Q: What is the starting design, and how does it sit on its target?

A: It is a nanobody against a blue light sensor protein from Comamonadaceae, possibly just one domain of that protein.

Target: MNNEVLSQFAYHSTLAGGHGATCVGAIIKAARAFNATHGITGVLLFDGERFCQYIEGAPGALDTLVRRIRRDARHKDVVTLLHEPLYGGRRYPSWSMAFSDVDEDAIIGQMMASTPHAALALLKDRHLTLDIG

Starting nanobody: QVQLQESGGGLVQAGGSLRLSCAASERSENIVFMGWFRQAPGREREFLAQIRWSSGRTYYAESVKDRTTISRDNAKNTVYLEMNNLNADDTGIYFCAALIRVGGSRYDVDEYWGQGTQVTVSS

Predicted starting complex, target first:
Amino acid sequence: MNNEVLSQFAYHSTLAGGHGATCVGAIIKAARAFNATHGITGVLLFDGERFCQYIEGAPGALDTLVRRIRRDARHKDVVTLLHEPLYGGRRYPSWSMAFSDVDEDAIIGQMMASTPHAALALLKDRHLTLDIG
Amino acid sequence: QVQLQESGGGLVQAGGSLRLSCAASERSENIVFMGWFRQAPGREREFLAQIRWSSGRTYYAESVKDRTTISRDNAKNTVYLEMNNLNADDTGIYFCAALIRVGGSRYDVDEYWGQGTQVTVSS
Repeated sequence: MNNEVLSQFAYHSTLAGGHGATCVGAIIKAARAFNATHGITGVLLFDGERFCQYIEGAPGALDTLVRRIRRDARHKDVVTLLHEPLYGGRRYPSWSMAFSDVDEDAIIGQMMASTPHAALALLKDRHLTLDIG
Repeated sequence: QVQLQESGGGLVQAGGSLRLSCAASERSENIVFMGWFRQAPGREREFLAQIRWSSGRTYYAESVKDRTTISRDNAKNTVYLEMNNLNADDTGIYFCAALIRVGGSRYDVDEYWGQGTQVTVSS
């Protein structure tokens, strides 16, 4: 009976010129409010220069959010990793933000060098260790 | 309340250097990034440099990276900015900024700003 119709979207992008990490605070506040209200779950990564995000939710709400992401002037060079139906239920219980360790495990750089599905597998595998305290 | 205190501003001769510092009243483990911005009269605030607090990795705006150094002292929760070869276009208010974890959550952050310190470059 509870067949949730879901879509998923993932991308990476670059922080736009003139901005620093401090703009992430405002981004997070707006994202938490929107995502909680519209049932969007996933994870956003920031490594000091680049963003990478995976989000999942109802197709209508997800499409609205995707349009907002593509129009947001605080980042540039948005590259879609995947935008397709999601089968088998949600992969994340909530929406959260993580900060990448930019040392030798340059995770967003590794994701950019990978196929879309390999990149998403890397993100899922690493998100627990990216909870960099 | 998190507080950021800049120091080191003032009058500097063209061709000279500025050296600013900013101390944060926050636990080191809660600081995610600290960095510097500036605002010239009549212009928008612009990013200069930032440092990832846990790793020490530095990030610079392309326009200034060849003459700018950001560094930190973890023991004092202090970030420093050095910029060389100053000219009149470098005149402005220099702001310290930080991204800091709030409410005990590892996933929640907020931005904090210092009051700014004036740097004036004489020709």

All structures here are models, so every effect on binding is a prediction, not a measurement. Residues are numbered sequentially along each chain, without an antibody numbering scheme.

The binder's V32 and F33 in CDR1, and L99 and V109 in CDR3, gather around the target's F99. Framework F47 rests on the target's G18 to G20 loop, and Q50 and Y59 in CDR2 hydrogen-bond to target backbone. The binder's D108 and D110 form salt bridges with the target's helical R32 and K29.

Q: What comes of R to V at position 57 with Y to H at position 107?

A: Computed binding stays about level. The binder's R57 in CDR2 only grazes the target's E49 and V102, while valine packs on D103. In CDR3, histidine gives up tyrosine's contacts with the target's S96 and D131 but keeps the backbone hydrogen bond to R32, which needs no particular side chain. The binder's R106 gains a bond to the target's I132 backbone, perhaps compensating. The baseline, meaning the best design so far, stays.

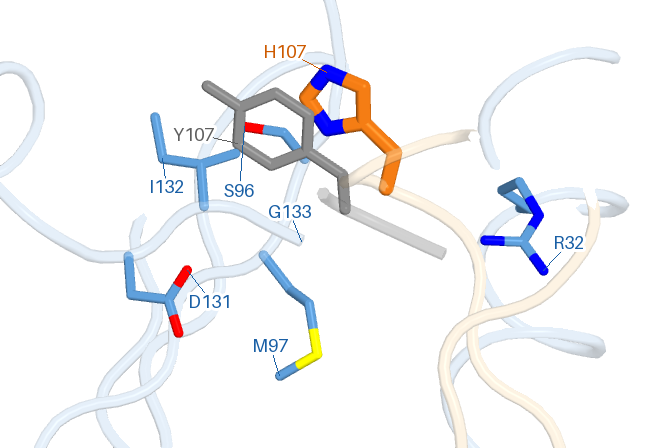
Y to H at position 107 near the target's R32, S96 and D131, with the old side chain gray, the new one orange and target residues blue. Here and below, any dashes link polar atoms that lie close in one sampled model; some don't hold up in repeat predictions, and the text doesn't count them.

Q: And Y to S at position 59 with R to N at position 106?

A: The calculation has no real preference, so neither is kept. Tyrosine bonds to the target's D47 backbone and packs on G48 and E49; the small serine hydrogen-bonds to E49 instead. In CDR3, asparagine loses only a faint touch on the target's G133. New packing by the binder's A97 and Y107 may offset the missing ring.

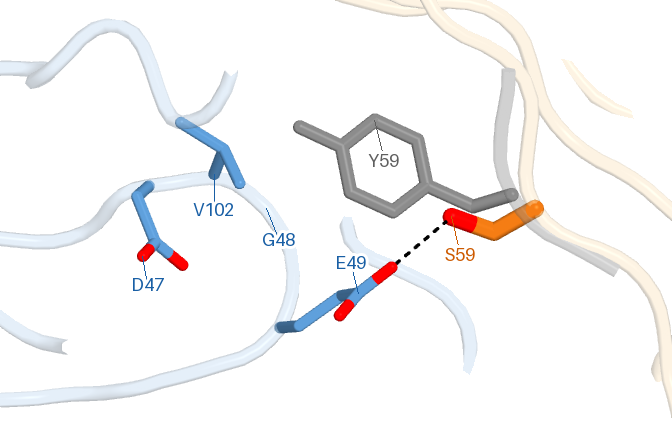
Y to S at position 59, beside the target's D47, G48 and E49.

Q: What about R to N at position 52 alone?

A: This mutant is expected to be a much weaker binder. The CDR2 arginine merely brushes the target's F99 and S100, yet with asparagine the model cannot place the nanobody reliably. Arginine's reach or charge may matter, though those faint contacts do not explain so large a drop.

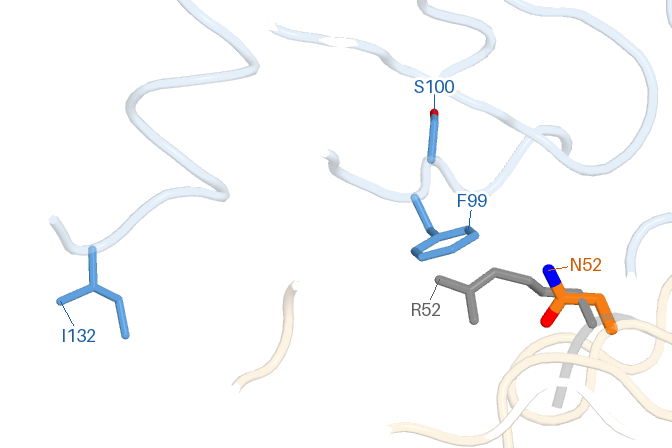
R to N at position 52, with the target's F99, S100 and I132.

Q: Take R to A at position 52 with L to N at position 99.

A: The pair is strongly disfavored by the calculation, and the pose is uncertain. Besides removing the arginine, it puts a polar amide where leucine packs on the target's V24 and F99. That plausibly suits a hydrophobic patch poorly, but changing position 52 could account for the loss by itself.

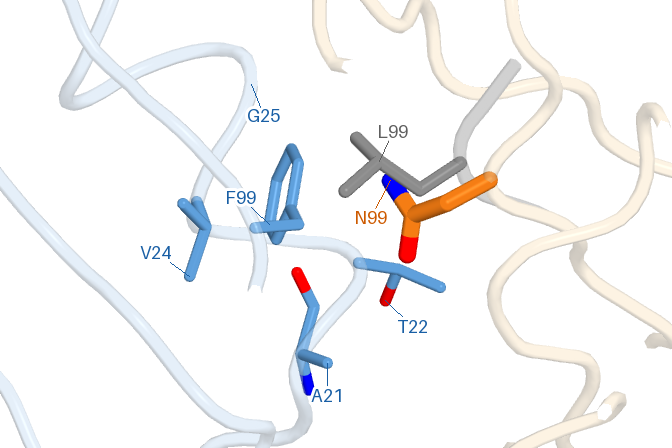
L to N at position 99, near the target's V24 and F99.

Q: How does R to Y at position 101 fare?

A: Computed binding goes up, and this mutant becomes the baseline. The CDR3 arginine hardly reaches the target's I132 and G133, whereas tyrosine packs on F99. Aromatic packing probably supplies the gain, even though the binder's L99 loses contact with the target's V24.

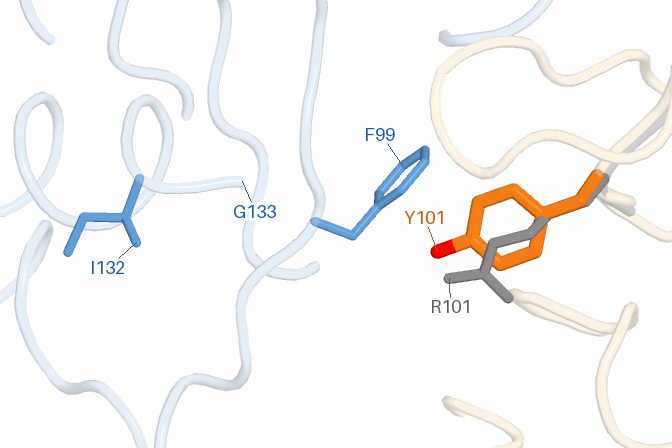
R to Y at position 101, with the target's F99, I132 and G133.

Q: From there, what does R to H at position 52 with Y to G at position 101 do?

A: Computed binding goes down. Histidine loses arginine's light contact with the target's F99, S100 and D101, and glycine has no side chain to replace the ring on F99. Neither touches the target steadily, and either could be responsible.

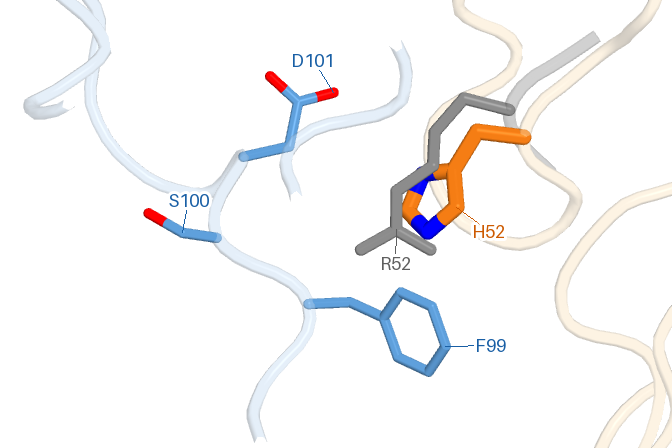
R to H at position 52, facing the target's F99, S100 and D101.

Q: And R to S at position 52 with D to N at position 108?

A: The calculation disfavors this heavily. Serine just skims the target's D101, and asparagine turns the salt bridge with the target's R32 into a neutral hydrogen bond. Losing that charge pairing may hurt, but its cost cannot be separated from the arginine's.

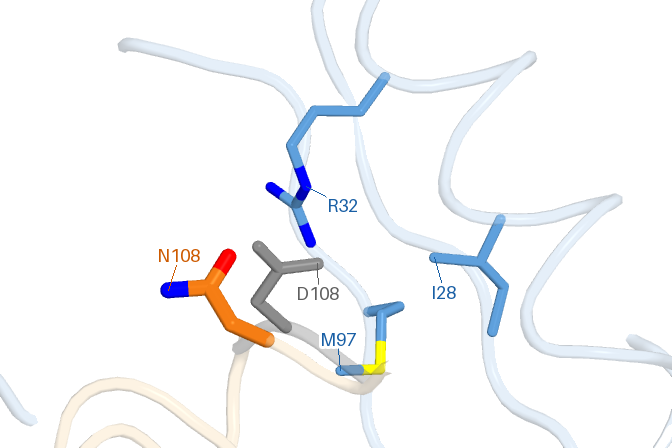
D to N at position 108, next to the target's R32, I28 and M97.

Q: What of R to L at position 52 with Y to H at position 59?

A: A weaker binder is expected. Leucine only grazes the target's S100 and D101. Histidine still packs on the target's E49 but loses G48 and the bond to D47. Since serine at position 59 was tolerated in another pair, position 52 is the likelier cause.

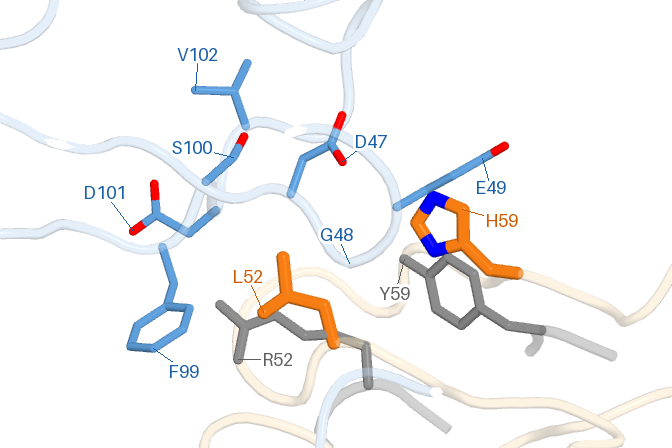
R to L at position 52 and Y to H at position 59, near the target's D47 to E49 and F99 to V102.

Q: Consider V to E at position 32 with R to I at position 52.

A: Computed binding falls sharply, with no dependable pose. Valine packs on the target's F99, and a charged glutamate is probably a poor partner for that ring. The arginine is gone too, however, so the blame remains unassigned.

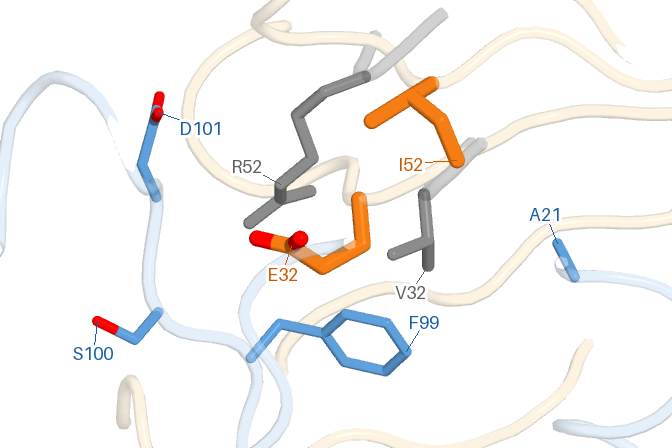
V to E at position 32 and R to I at position 52, around the target's A21, F99, S100 and D101.

Q: What happens with F to M at position 33 and R to Y at position 106?

A: The mutant is strongly disfavored by the calculation, and its placement is unclear. The binder's F33 fits among the target's A21, F46, G48 and F99, while R106 scarcely meets the target's M97. Flexible methionine may fill that space less well than a flat ring, though the new tyrosine could also interfere.

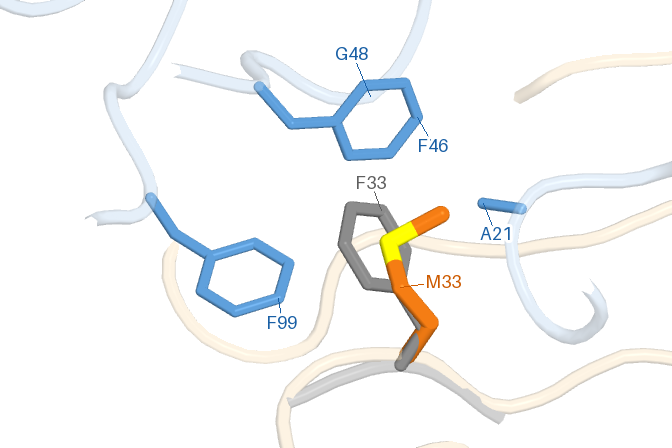
F to M at position 33, among the target's A21, F46, G48 and F99.

Q: And R to V at position 57 with D to Y at position 110?

A: This is expected to be a weaker binder. In the current baseline, the binder's R57 packs on the target's V102 and forms a salt bridge with D103, which valine only brushes. Tyrosine abandons the salt bridge with the target's K29 and finds no lasting contact. Lost charge pairing is a plausible cause, although V57 was tolerated earlier, when arginine had no such bridge to lose.

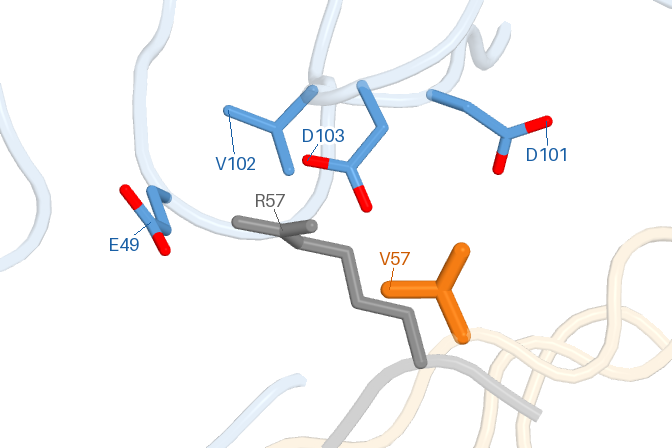
R to V at position 57, by the target's V102 and D103.

Q: What about S to G at position 55 with V to A at position 109?

A: Computed binding drops a long way. Glycine removes a faint CDR2 contact with the target's D101. Valine packs on the target's M97 and F99, but alanine reaches only F99. An underfilled hydrophobic patch or a floppier CDR2 could be responsible.

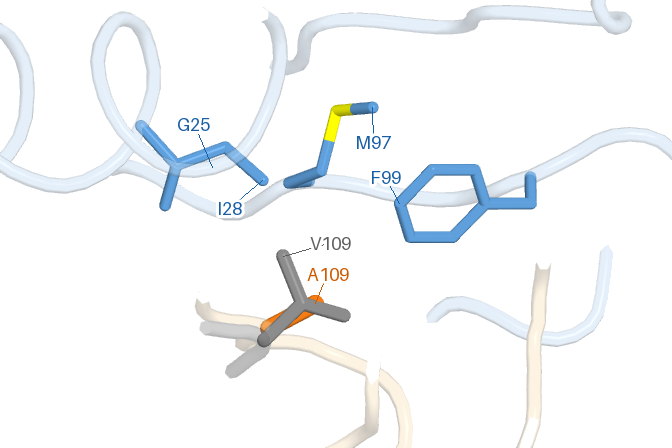
V to A at position 109, near the target's M97 and F99.

Q: And V to P at position 109 by itself?

A: Computed binding is essentially unchanged, and the baseline holds. Proline keeps the target's F99 and trades M97 for I28, suggesting that nonpolar bulk similar to valine's is enough. The binder's Y101 leaves F99, while its R106, Y107 and E111 gain contacts with the target's D131, R32 and T22, respectively.

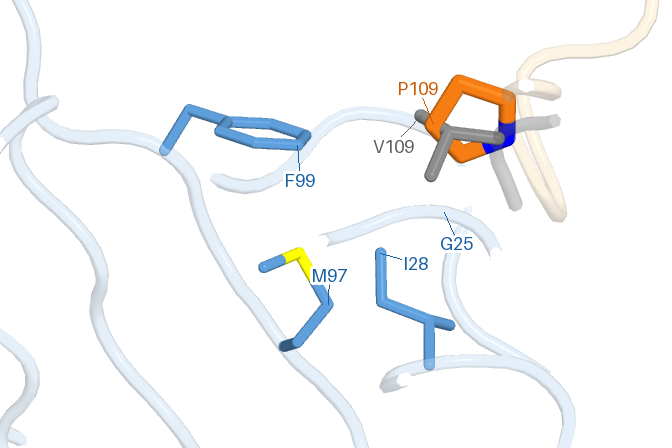
V to P at position 109, with the target's I28, M97 and F99.

Q: How about F to V at position 33 with Y to D at position 101?

A: A far weaker binder is expected, and the model settles on no reliable arrangement. Both mutations remove rings that pack on the target's F99, substituting a short branch and a negative charge. This fits a need for phenylalanine at position 33, though neither replacement there comes alone.

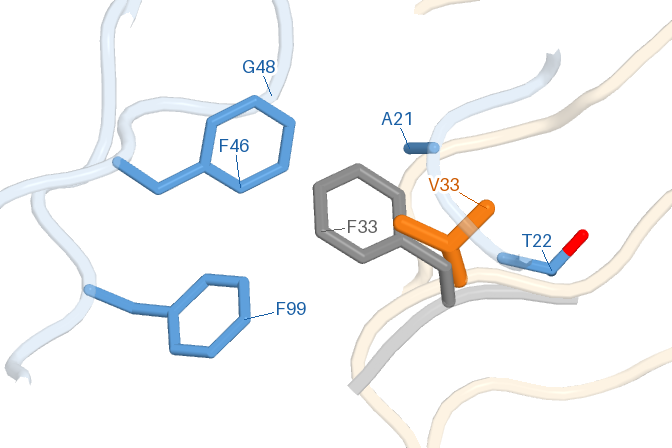
F to V at position 33, amid the target's A21, F46, G48 and F99.

Q: What does D to V at position 110 do?

A: The calculation rates it about even, so it is not adopted. The salt bridge with the target's K29 disappears and valine makes no steady contact, while the binder's R52 gains a bridge to the target's D101. The K29 pairing thus seems dispensable, at least with that compensation.

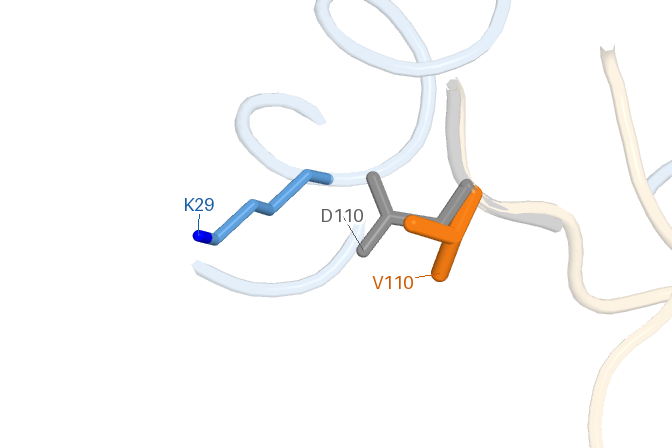
D to V at position 110, opposite the target's K29.

Q: What about S to R at position 54 with E to D at position 111?

A: The pair is favored by the calculation and becomes the baseline. In CDR2, serine has no stable contact and arginine just reaches the target's D131. In CDR3, aspartate packs on the target's T22 as glutamate did. More changes nearby: the binder's R52 forms a salt bridge with D131, its Y101 hydrogen-bonds to D131, and its L99 regains the target's V24. The gain may be indirect, and neither mutation can be credited alone.

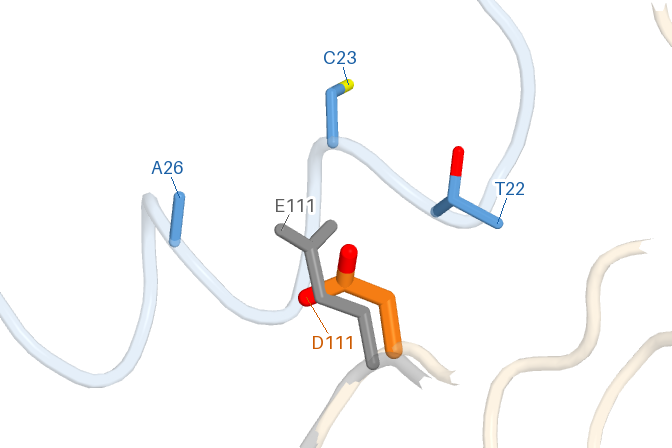
E to D at position 111, beside the target's T22, C23 and A26.

Q: And V to L at position 32 with Y to R at position 101?

A: Computed binding rises, making this the baseline. Leucine keeps valine's packing on the target's F99 with a larger side chain. Arginine replaces tyrosine's contacts with the target's F99 and D131 by a salt bridge to D131 and a hydrogen bond to the I132 backbone. The binder's R52 now packs on F99 and bonds to its backbone, and its Y107 meets I132, while its R106 loses links to D131 and G133. Tyrosine was preferred earlier, so the choice at position 101 may depend on its neighbors, or leucine may carry the gain.

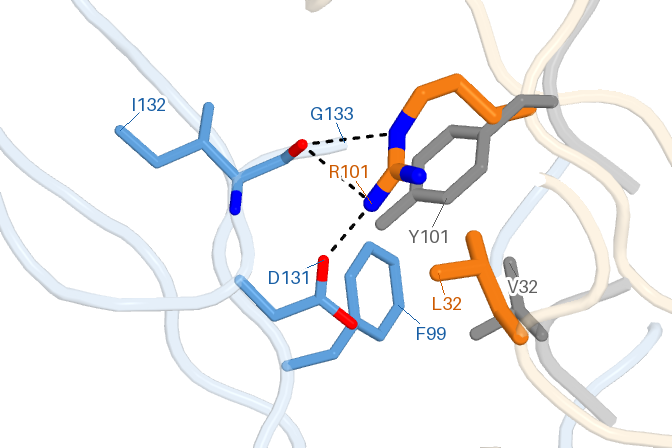
V to L at position 32 and Y to R at position 101, near the target's F99, D131 and I132.

Q: Which design is best overall?

A: That last mutant, which is expected to be a much stronger binder than the start and has a confidently modeled interface. It carries V to L at position 32, S to R at position 54 and E to D at position 111, with position 101 back to arginine.

Final nanobody: QVQLQESGGGLVQAGGSLRLSCAASERSENILFMGWFRQAPGREREFLAQIRWRSGRTYYAESVKDRTTISRDNAKNTVYLEMNNLNADDTGIYFCAALIRVGGSRYDVDDYWGQGTQVTVSS

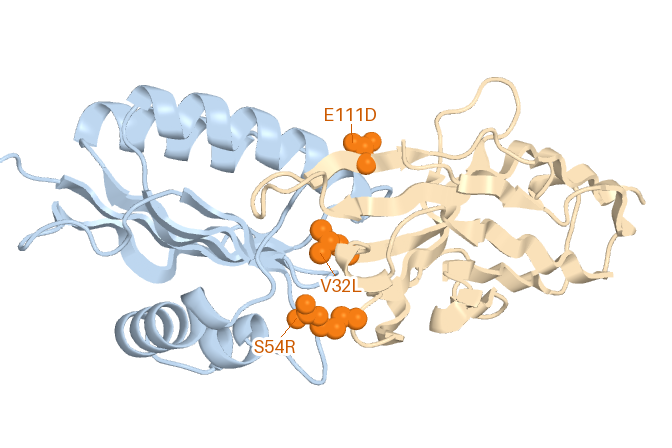
The final complex, with the target pale blue, the binder pale orange and side chains that differ from the start as orange spheres.

Q: What does this target want from a binder?

A: The predictions favor nonpolar side chains around the target's F99 and the neighboring A21, V24, I28 and F46: phenylalanine at binder position 33, leucine at 32 and 99, and valine or proline at 109. The binder's F47, Q50 and Y59 hold the adjoining target loops throughout the best designs.

They also favor positive charge facing the target's acidic residues, with binder arginines at 52, 54 and 101 meeting D131, and at 57 meeting D103. Position 52 is the clearest case, since every mutant lacking that arginine is disfavored, however slight its initial contacts look. Aspartate at binder position 108 seems worth keeping, while 110 is more forgiving.

The changes to avoid are replacing the binder's R52 and, on evidence from paired mutations, shrinking the side chains around the target's F99 or putting acidic groups against it.